Student: The target is a bacterial DOMON-like domain-containing protein: MLVHKLREFEGLYDDEFQIQAGFSQQDVSYRLEFRLSGPLEKLLIPPKAQAPRFRDELWKRTCFEAFLGNKDSDAYWEFNFSPSRDWAIYRFKSYRERIEIDQLELIDLVIQQERYPGDLILKIDIKPKDLFKVDRVGLTTVLEHASQKTSYWALTHAREKPDFHAPESLIVSNF

The starting minibinder is: MDEFLEEFEDYFSPEGLEALRAFRYDGISADEALRMLEGYDDPDEVRFLAQLLYYAERARREE

Modelled complex:
Amino acid sequence: MLVHKLREFEGLYDDEFQIQAGFSQQDVSYRLEFRLSGPLEKLLIPPKAQAPRFRDELWKRTCFEAFLGNKDSDAYWEFNFSPSRDWAIYRFKSYRERIEIDQLELIDLVIQQERYPGDLILKIDIKPKDLFKVDRVGLTTVLEHASQKTSYWALTHAREKPDFHAPESLIVSNF
Amino acid sequence: MDEFLEEFEDYFSPEGLEALRAFRYDGISADEALRMLEGYDDPDEVRFLAQLLYYAERARREE
């Protein structure tokens, strides 16, 4: 799996934290990996849940995200992954135009979390019921700091404000 | 401030939730609540709770 370094929107935290993220497409599934490195005690990181489940608005907390689309459509998926291993899945027909879905019927996923001094790793396996070819990918992270500040990390930032949904932020690359 | 802590209640084990609710409703200090978890074997949960309680305790004093 090829990994990429995420960039903080303002460049304020690059000396303290590093986030690496990767995506790969298998015959029947997608794989994602996020590695957060740095002084984790300076962050608010939700503890592991005993029974991971859907949880809305995970982006209000430290949260790892993937945006999966195809160059032939404006539609895309958003996946949110918590360090708690809770998750959320959203479907969009076009830029920020969400469609209601039944998350329990569409996609199976497993989140594994590994935590060490100075490192947090999320590994995600996604099995959509209807596999589609992905050739537009956004990898992002929201970090909630113990100071109550929030930082926004992405492969690229193309707008004047953090905007993970921006089409120009979804990179067509060899995954 | 009670609304702030309420957003986090779903993240805790029964032991962590008991300490959080003692802080919210029984008026004990953050240090007293964290002493309820001495010997509790989840350092990540204890750290997360400590961060929230100290933040809320500071905000309570500034109100």

Tutor: Every structure and every effect on binding here is a computational prediction, not a measurement.

Student: Is F48H+Q51L predicted to hurt or help binding?

Tutor: It is predicted to hurt badly. In the starting binder, Phe48 lies against target Leu44, Ile45, Pro46 and Pro47, while Gln51 touches target Leu44 and hydrogen-bonds to the target backbone at Glu41 and Leu43. The mutant has no reliable placement. Histidine is more polar than phenylalanine and leucine's side chain cannot hydrogen-bond, so either could be responsible. The starting design remains the parent sequence.

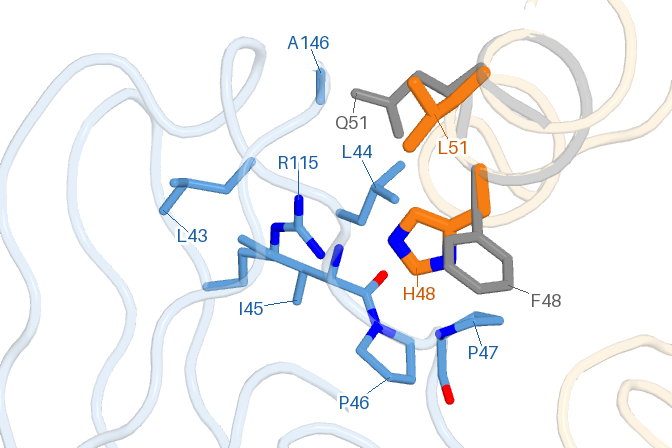
F48H+Q51L overlaid on the parent's pose, with old side chains gray, new ones orange and target residues, including Leu43 through Pro47, blue. The close-ups each come from a single predicted structure, whose polar contacts are dashed; only those that persist from model to model count as bonds in the text.

Student: Would F8K+Y11M+R47V be a gain or a loss?

Tutor: A large predicted loss, so the parent stays. Binder Phe8 rests on target Arg61, binder Tyr11 on target Pro46, Pro47 and Arg55, and binder Arg47 on target Glu41. No convincing complex emerges once they are replaced. Losing the rings may matter, as may putting a positive lysine near the target's arginine.

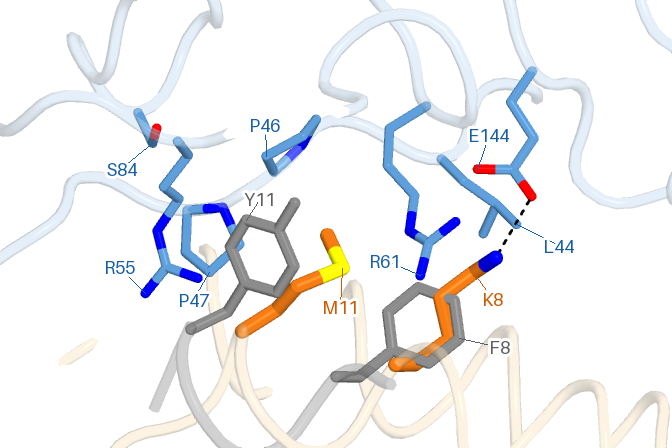
F8K and Y11M near target Pro46, Pro47, Arg55 and Arg61.

Student: What is the verdict on E7P+F8D+Y11N: tighter, looser or the same?

Tutor: Much looser, by prediction, and it is dropped. It removes binder Glu7's salt bridge to target Arg61 along with the same aromatic rings, leaving the binding mode uncertain. Proline could also disturb the binder's first helix.

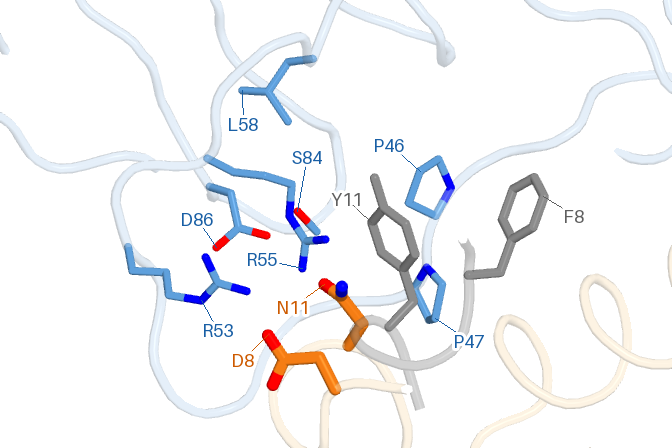
F8D and Y11N overlaid on the parent's pose, near target Pro46, Pro47 and Arg55.

Student: How does Q51R fare against the parent sequence?

Tutor: Far worse in the prediction, so binder Gln51 stays. Its amide hydrogen-bonds to the target backbone at Glu41 and Leu43, whereas the arginine mutant finds no dependable position. This lone substitution suggests that the site suits a neutral amide better than a longer, charged group.

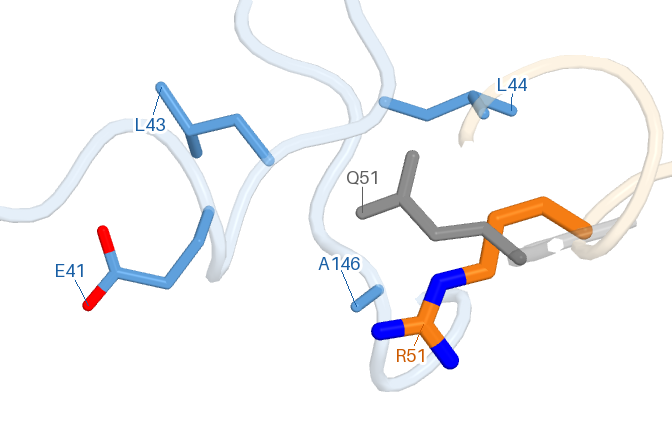
Q51R beside target Glu41, Leu43, Leu44 and Ala146.

Student: Does E7Q+F8Y+D10G hurt or help?

Tutor: It is predicted to help, and becomes the parent sequence. Binder Gln7 replaces the salt bridge to target Arg61 with a hydrogen bond and packing. Binder Tyr8 keeps the contact with that arginine, also touches target Leu44 and Glu144, and hydrogen-bonds to target Arg61 and Glu144. Binder position 10 trades a salt bridge with target Arg53 for a backbone hydrogen bond to target Arg55.

Elsewhere, binder Tyr11 exchanges target Pro47 for Arg61, binder Phe4 and Leu52 gain target Gln148 and Leu44 respectively, and binder Arg47 leaves target Glu41. Tyrosine plausibly helps by keeping the ring while adding a hydroxyl, but the credit belongs to the whole set.

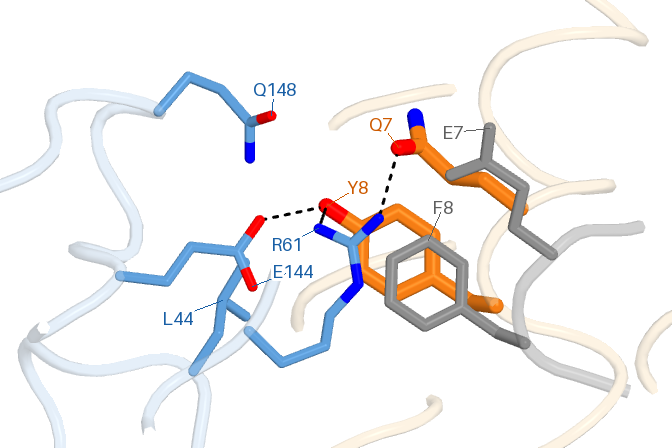
E7Q and F8Y with target Leu44, Arg61, Glu144 and Gln148.

Student: Is E45W+Q51N a gain or a loss?

Tutor: A heavy computed loss, and it is set aside. In the parent, binder Glu45 touches target Pro47 and binder Gln51 bonds to the target backbone; the mutant cannot be placed with confidence. Tryptophan's bulk and asparagine's shorter reach are both possible causes.

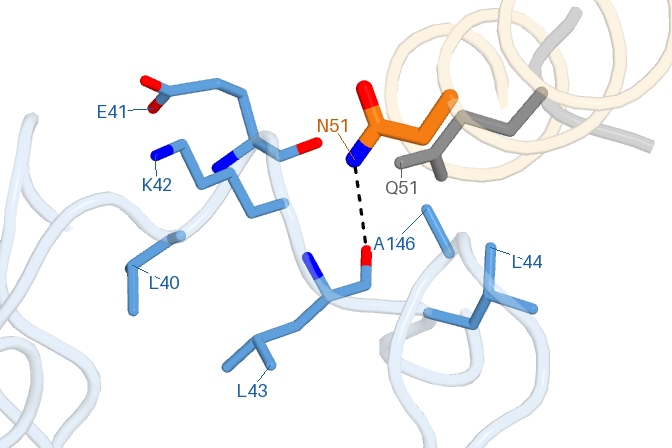
Q51N near target Glu41, Leu43 and Leu44.

Student: Tighter, looser or the same for Q7V+Y8D+D44L?

Tutor: Predicted to be far looser, so the parent stands. It strips away the binder's Gln7 and Tyr8 hydrogen bonds around target Arg61, and binder Asp44's salt bridge to target Arg115. No trustworthy pose results, perhaps because separate polar anchors go at once.

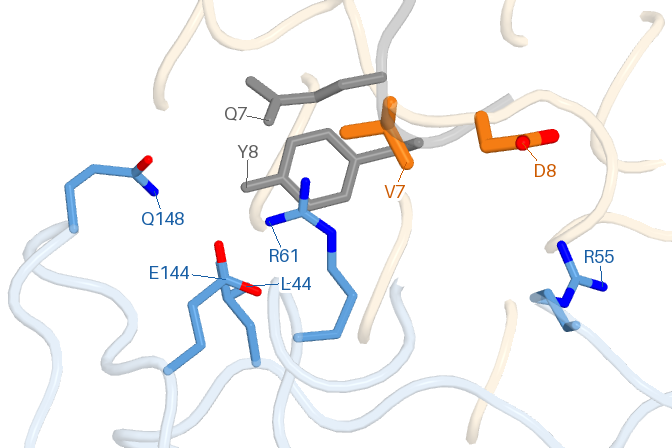
Q7V and Y8D overlaid on the parent's pose, near target Leu44, Arg61 and Glu144.

Student: How does the E45L+L52N+Y55M mutant compare?

Tutor: It is modelled as much worse and is not kept. Binder Glu45, Leu52 and Tyr55 contact target Pro47, Leu44 and Gln148 respectively, but the mutant's contacts are unresolved. A polar asparagine seems a poor partner for the target's leucine, though its effect is not isolated.

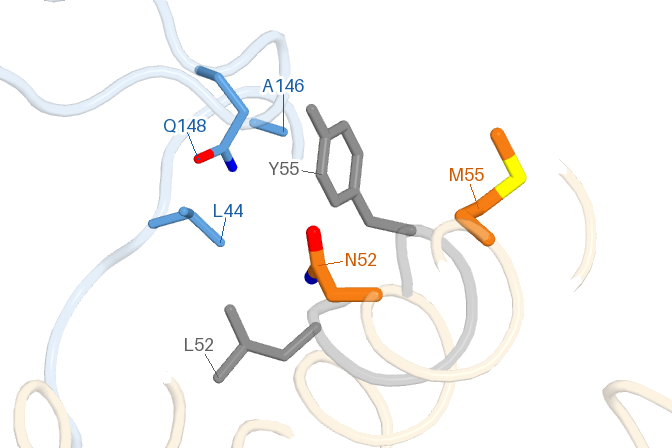
L52N and Y55M overlaid on the parent's pose, beside target Leu44, Ala146 and Gln148.

Student: Does R61A in the binder hurt or help?

Tutor: Neither, according to the prediction, and the parent is retained. The binder's own Arg61, on its fourth helix, makes no lasting contact with the target. Nor does alanine, which probably explains the similar result.

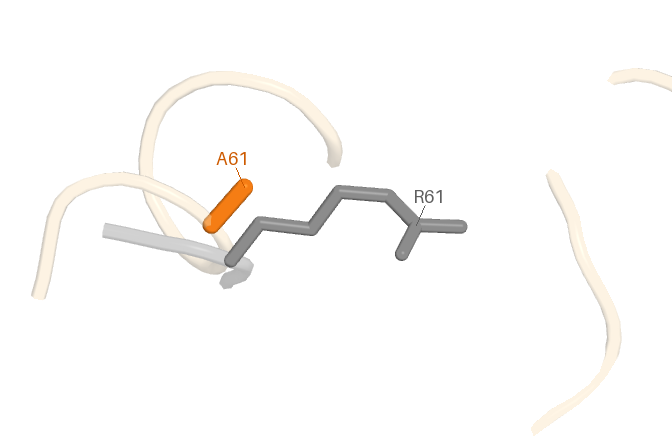
R61A on the binder, with no target residue close enough to draw.

Student: Would E45D+F48Y be a gain or a loss?

Tutor: A large predicted loss, so it is discarded. Binder Glu45 and Phe48 both meet target Pro47, with the ring also covering target Leu44 through Pro46. Although the substitutions look conservative, no clear pose survives. The added hydroxyl may fit poorly on this nonpolar stretch, or aspartate may be too short.

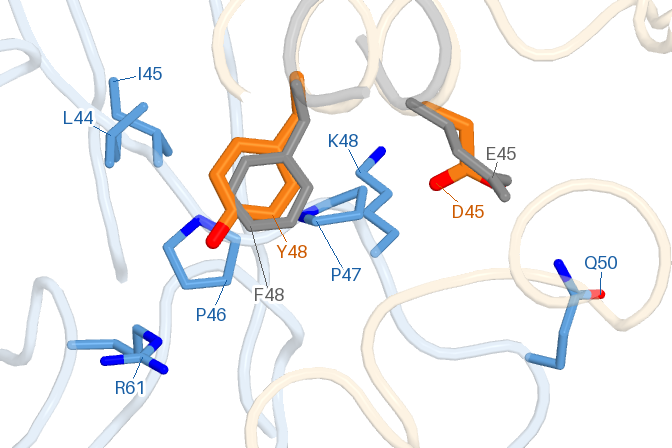
E45D+F48Y near target Leu44, Ile45, Pro46 and Pro47.

Student: What is the verdict on G10K+Y11M?

Tutor: Much looser binding is expected, and the parent stays. Binder Gly10's backbone bonds to target Arg55, and binder Tyr11 nestles against target Pro46, Arg55 and Arg61. The mutant has no settled position. Lysine may be repelled by those arginines, and methionine lacks a flat ring to lay against them.

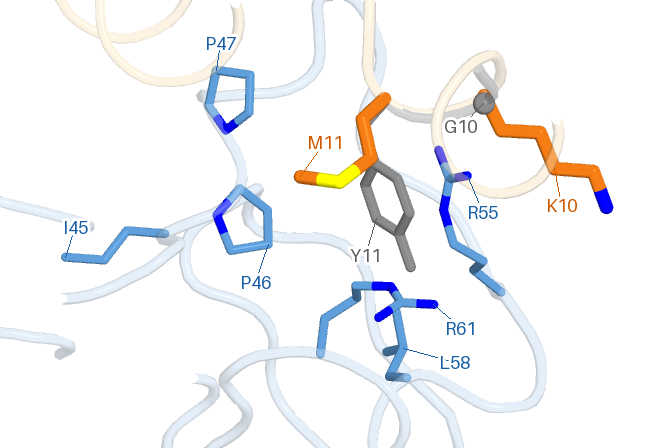
G10K+Y11M overlaid on the parent's pose, near target Pro46, Arg55 and Arg61.

Student: How does R47L+A59I fare?

Tutor: Better in the prediction, making it the new parent sequence. Binder Arg47 sits near target Arg115, positive beside positive, whereas leucine only grazes target Glu41 and Arg115. Relief of repulsion is a reasonable inference. Binder position 59 has no persistent target contact either way, but an indirect contribution cannot be excluded.

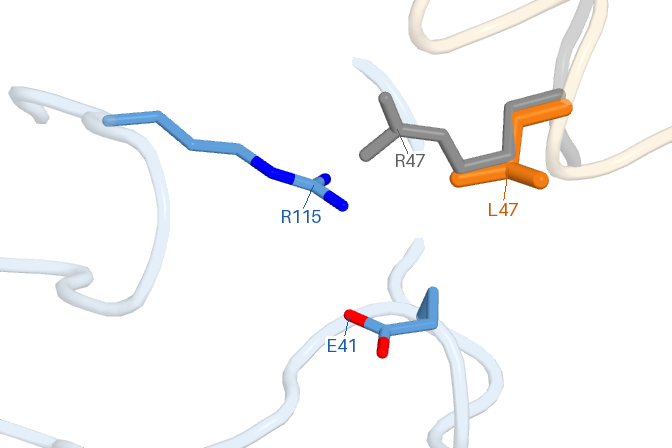
R47L beside target Glu41 and Arg115.

Student: Does Y55I hurt or help?

Tutor: It is computed to help and is carried forward. Binder Tyr55 contacts target Gln148; isoleucine keeps that contact and adds target Leu44. Binder Leu47 now settles against target Glu41, while binder Phe4 and Tyr8 ease away from target Gln148 and Leu44 respectively. A branched, nonpolar side chain seems to fit well beside the target's leucine.

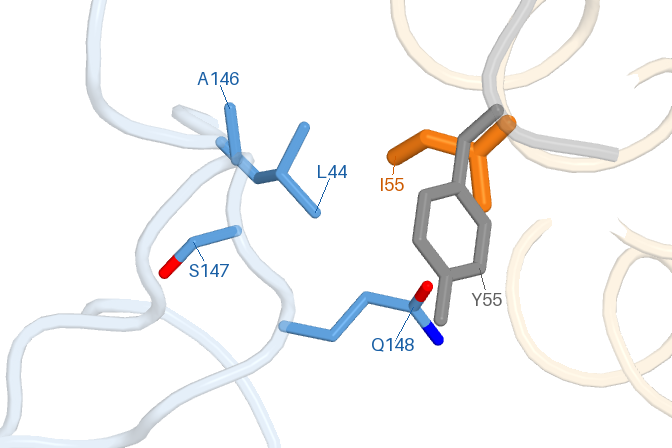
Y55I with target Leu44, Ala146, Ser147 and Gln148.

Student: Is Y54E a gain or a loss?

Tutor: Neither one, as modelled, so binder Tyr54 remains. Neither tyrosine nor glutamate steadily engages the target here, which may be why such different chemistry is tolerated.

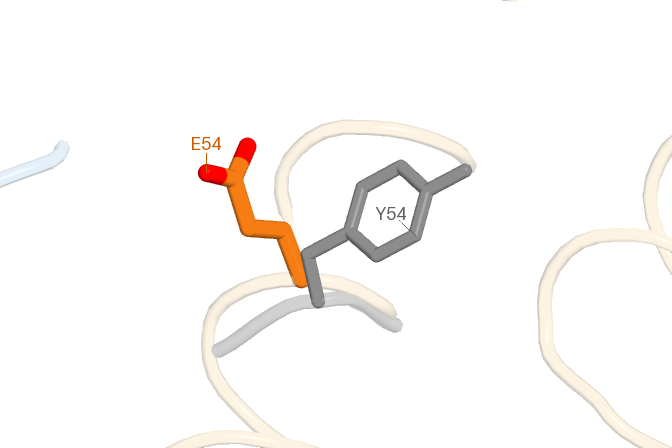
Y54E on the binder, with no target residue near enough to show.

Student: Tighter, looser or the same with F4H?

Tutor: Far looser by prediction, so binder Phe4 is kept. Both phenylalanine and histidine merely brush target Gln148, and binder Leu47 loses its packing against target Glu41. These contacts do not explain so large a drop.

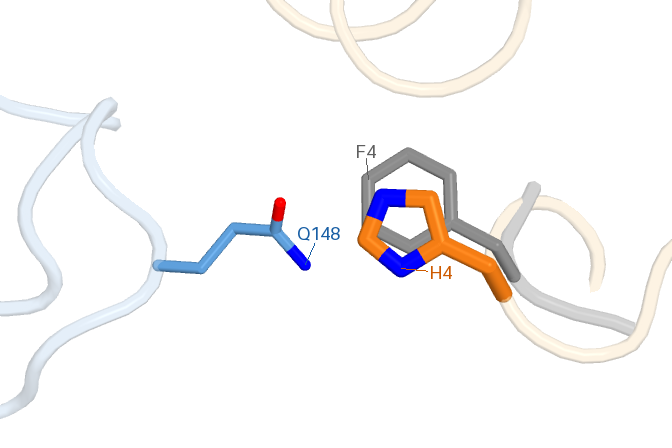
F4H near target Gln148.

Student: How does Q7W+Q51N compare with the parent sequence?

Tutor: It is predicted to fare much worse and is not adopted. Binder Asn51 retains glutamine's contacts with target Glu41, Leu43 and Leu44. Binder Trp7 lies against target Arg55 and Arg61 and makes a backbone hydrogen bond to the former, but loses glutamine's hydrogen bond to the latter.

Its neighbors shift too. Binder Tyr8 loses packing with target Glu144, and binder Gly10 loses its bond to target Arg55. Binder Tyr11 gains a bond to that arginine and swaps target Arg61 for Pro47, while binder Phe4 reaches target Leu44. Disruption around target Arg61 may outweigh the new contacts, though asparagine could share the blame.

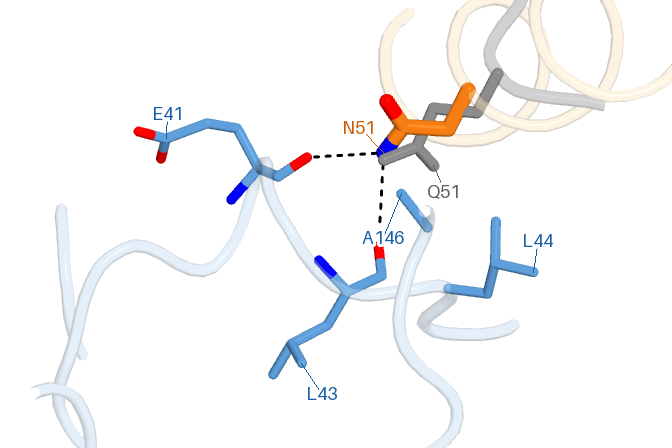
Q51N beside target Glu41, Leu43, Leu44 and Ala146.

Student: Does D44N+E45L+I55A hurt or help?

Tutor: It is expected to hurt greatly, leaving the parent in place. Asparagine lacks the charge that pairs binder Asp44 with target Arg115, leucine alters the contact at target Pro47, and alanine offers target Leu44 and Gln148 less surface than isoleucine. Without a credible pose, any of these could be the cause.

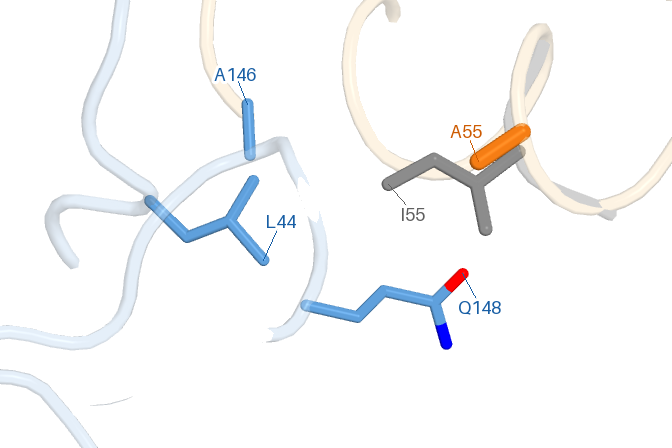
I55A overlaid on the parent's pose, near target Leu44, Ala146 and Gln148.

Student: Would Y11R+F48L+I55V be a gain or a loss?

Tutor: A large predicted loss, and the parent is unchanged. The mutant's placement is uncertain. Replacing binder Tyr11 could bring positive charge against target Arg55 and Arg61, while shrinking binder Phe48 and Ile55 may leave target Leu44 and its neighbors less well covered.

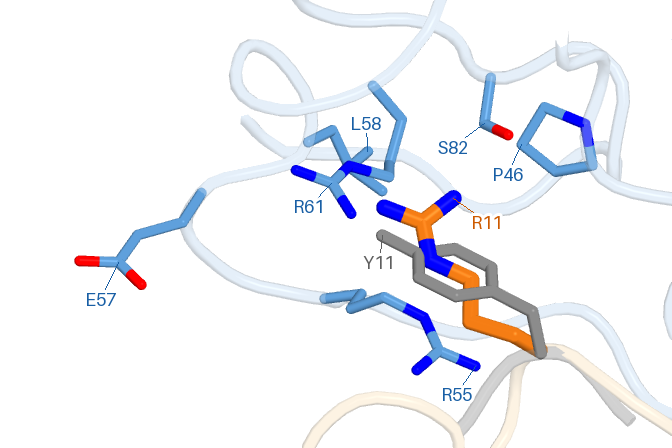
Y11R overlaid on the parent's pose, near target Pro46, Arg55 and Arg61.

Student: Which design is best overall?

Tutor: The one carrying E7Q+F8Y+D10G+R47L+Y55I+A59I, which is predicted to be far better than the start and has a confidently modelled interface: MDEFLEQYEGYFSPEGLEALRAFRYDGISADEALRMLEGYDDPDEVLFLAQLLYIAERIRREE

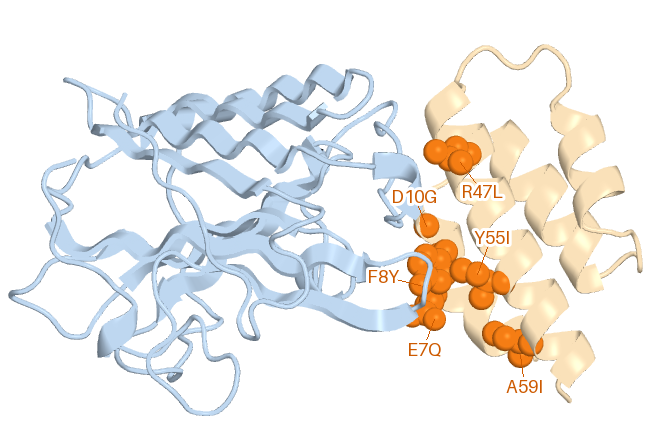
The whole final complex, with the target pale blue, the binder pale orange and side chains that differ from the start as orange spheres.

Student: What does this target want from a binder?

Tutor: On the binder's first helix, the predictions favor rings and neutral hydrogen-bonding groups facing the target's arginines: Gln7 and Tyr8 at target Arg61, with that tyrosine also reaching target Glu144, and the Gly10 backbone and Tyr11 at target Arg55. They also prefer phenylalanine to histidine at binder position 4, for unclear reasons.

On the fourth helix, they favor binder Phe48 across target Leu44 through Pro47, binder Gln51 bonding to the target backbone, and nonpolar binder Leu52 and Ile55 against target Leu44. Near target Arg115, the binder does best with negative Asp44 and uncharged Leu47. Binder Glu45 and Arg58 add contacts with target Pro47 and Gln148 respectively.

The predictions argue against positive charge near the target's arginines, arginine at binder position 51, and replacing the binder's Tyr8, Tyr11 or Phe48. Most of these preferences come from combined substitutions, so they are firmest at binder positions 4, 51 and 55, where a single substitution changes the outcome.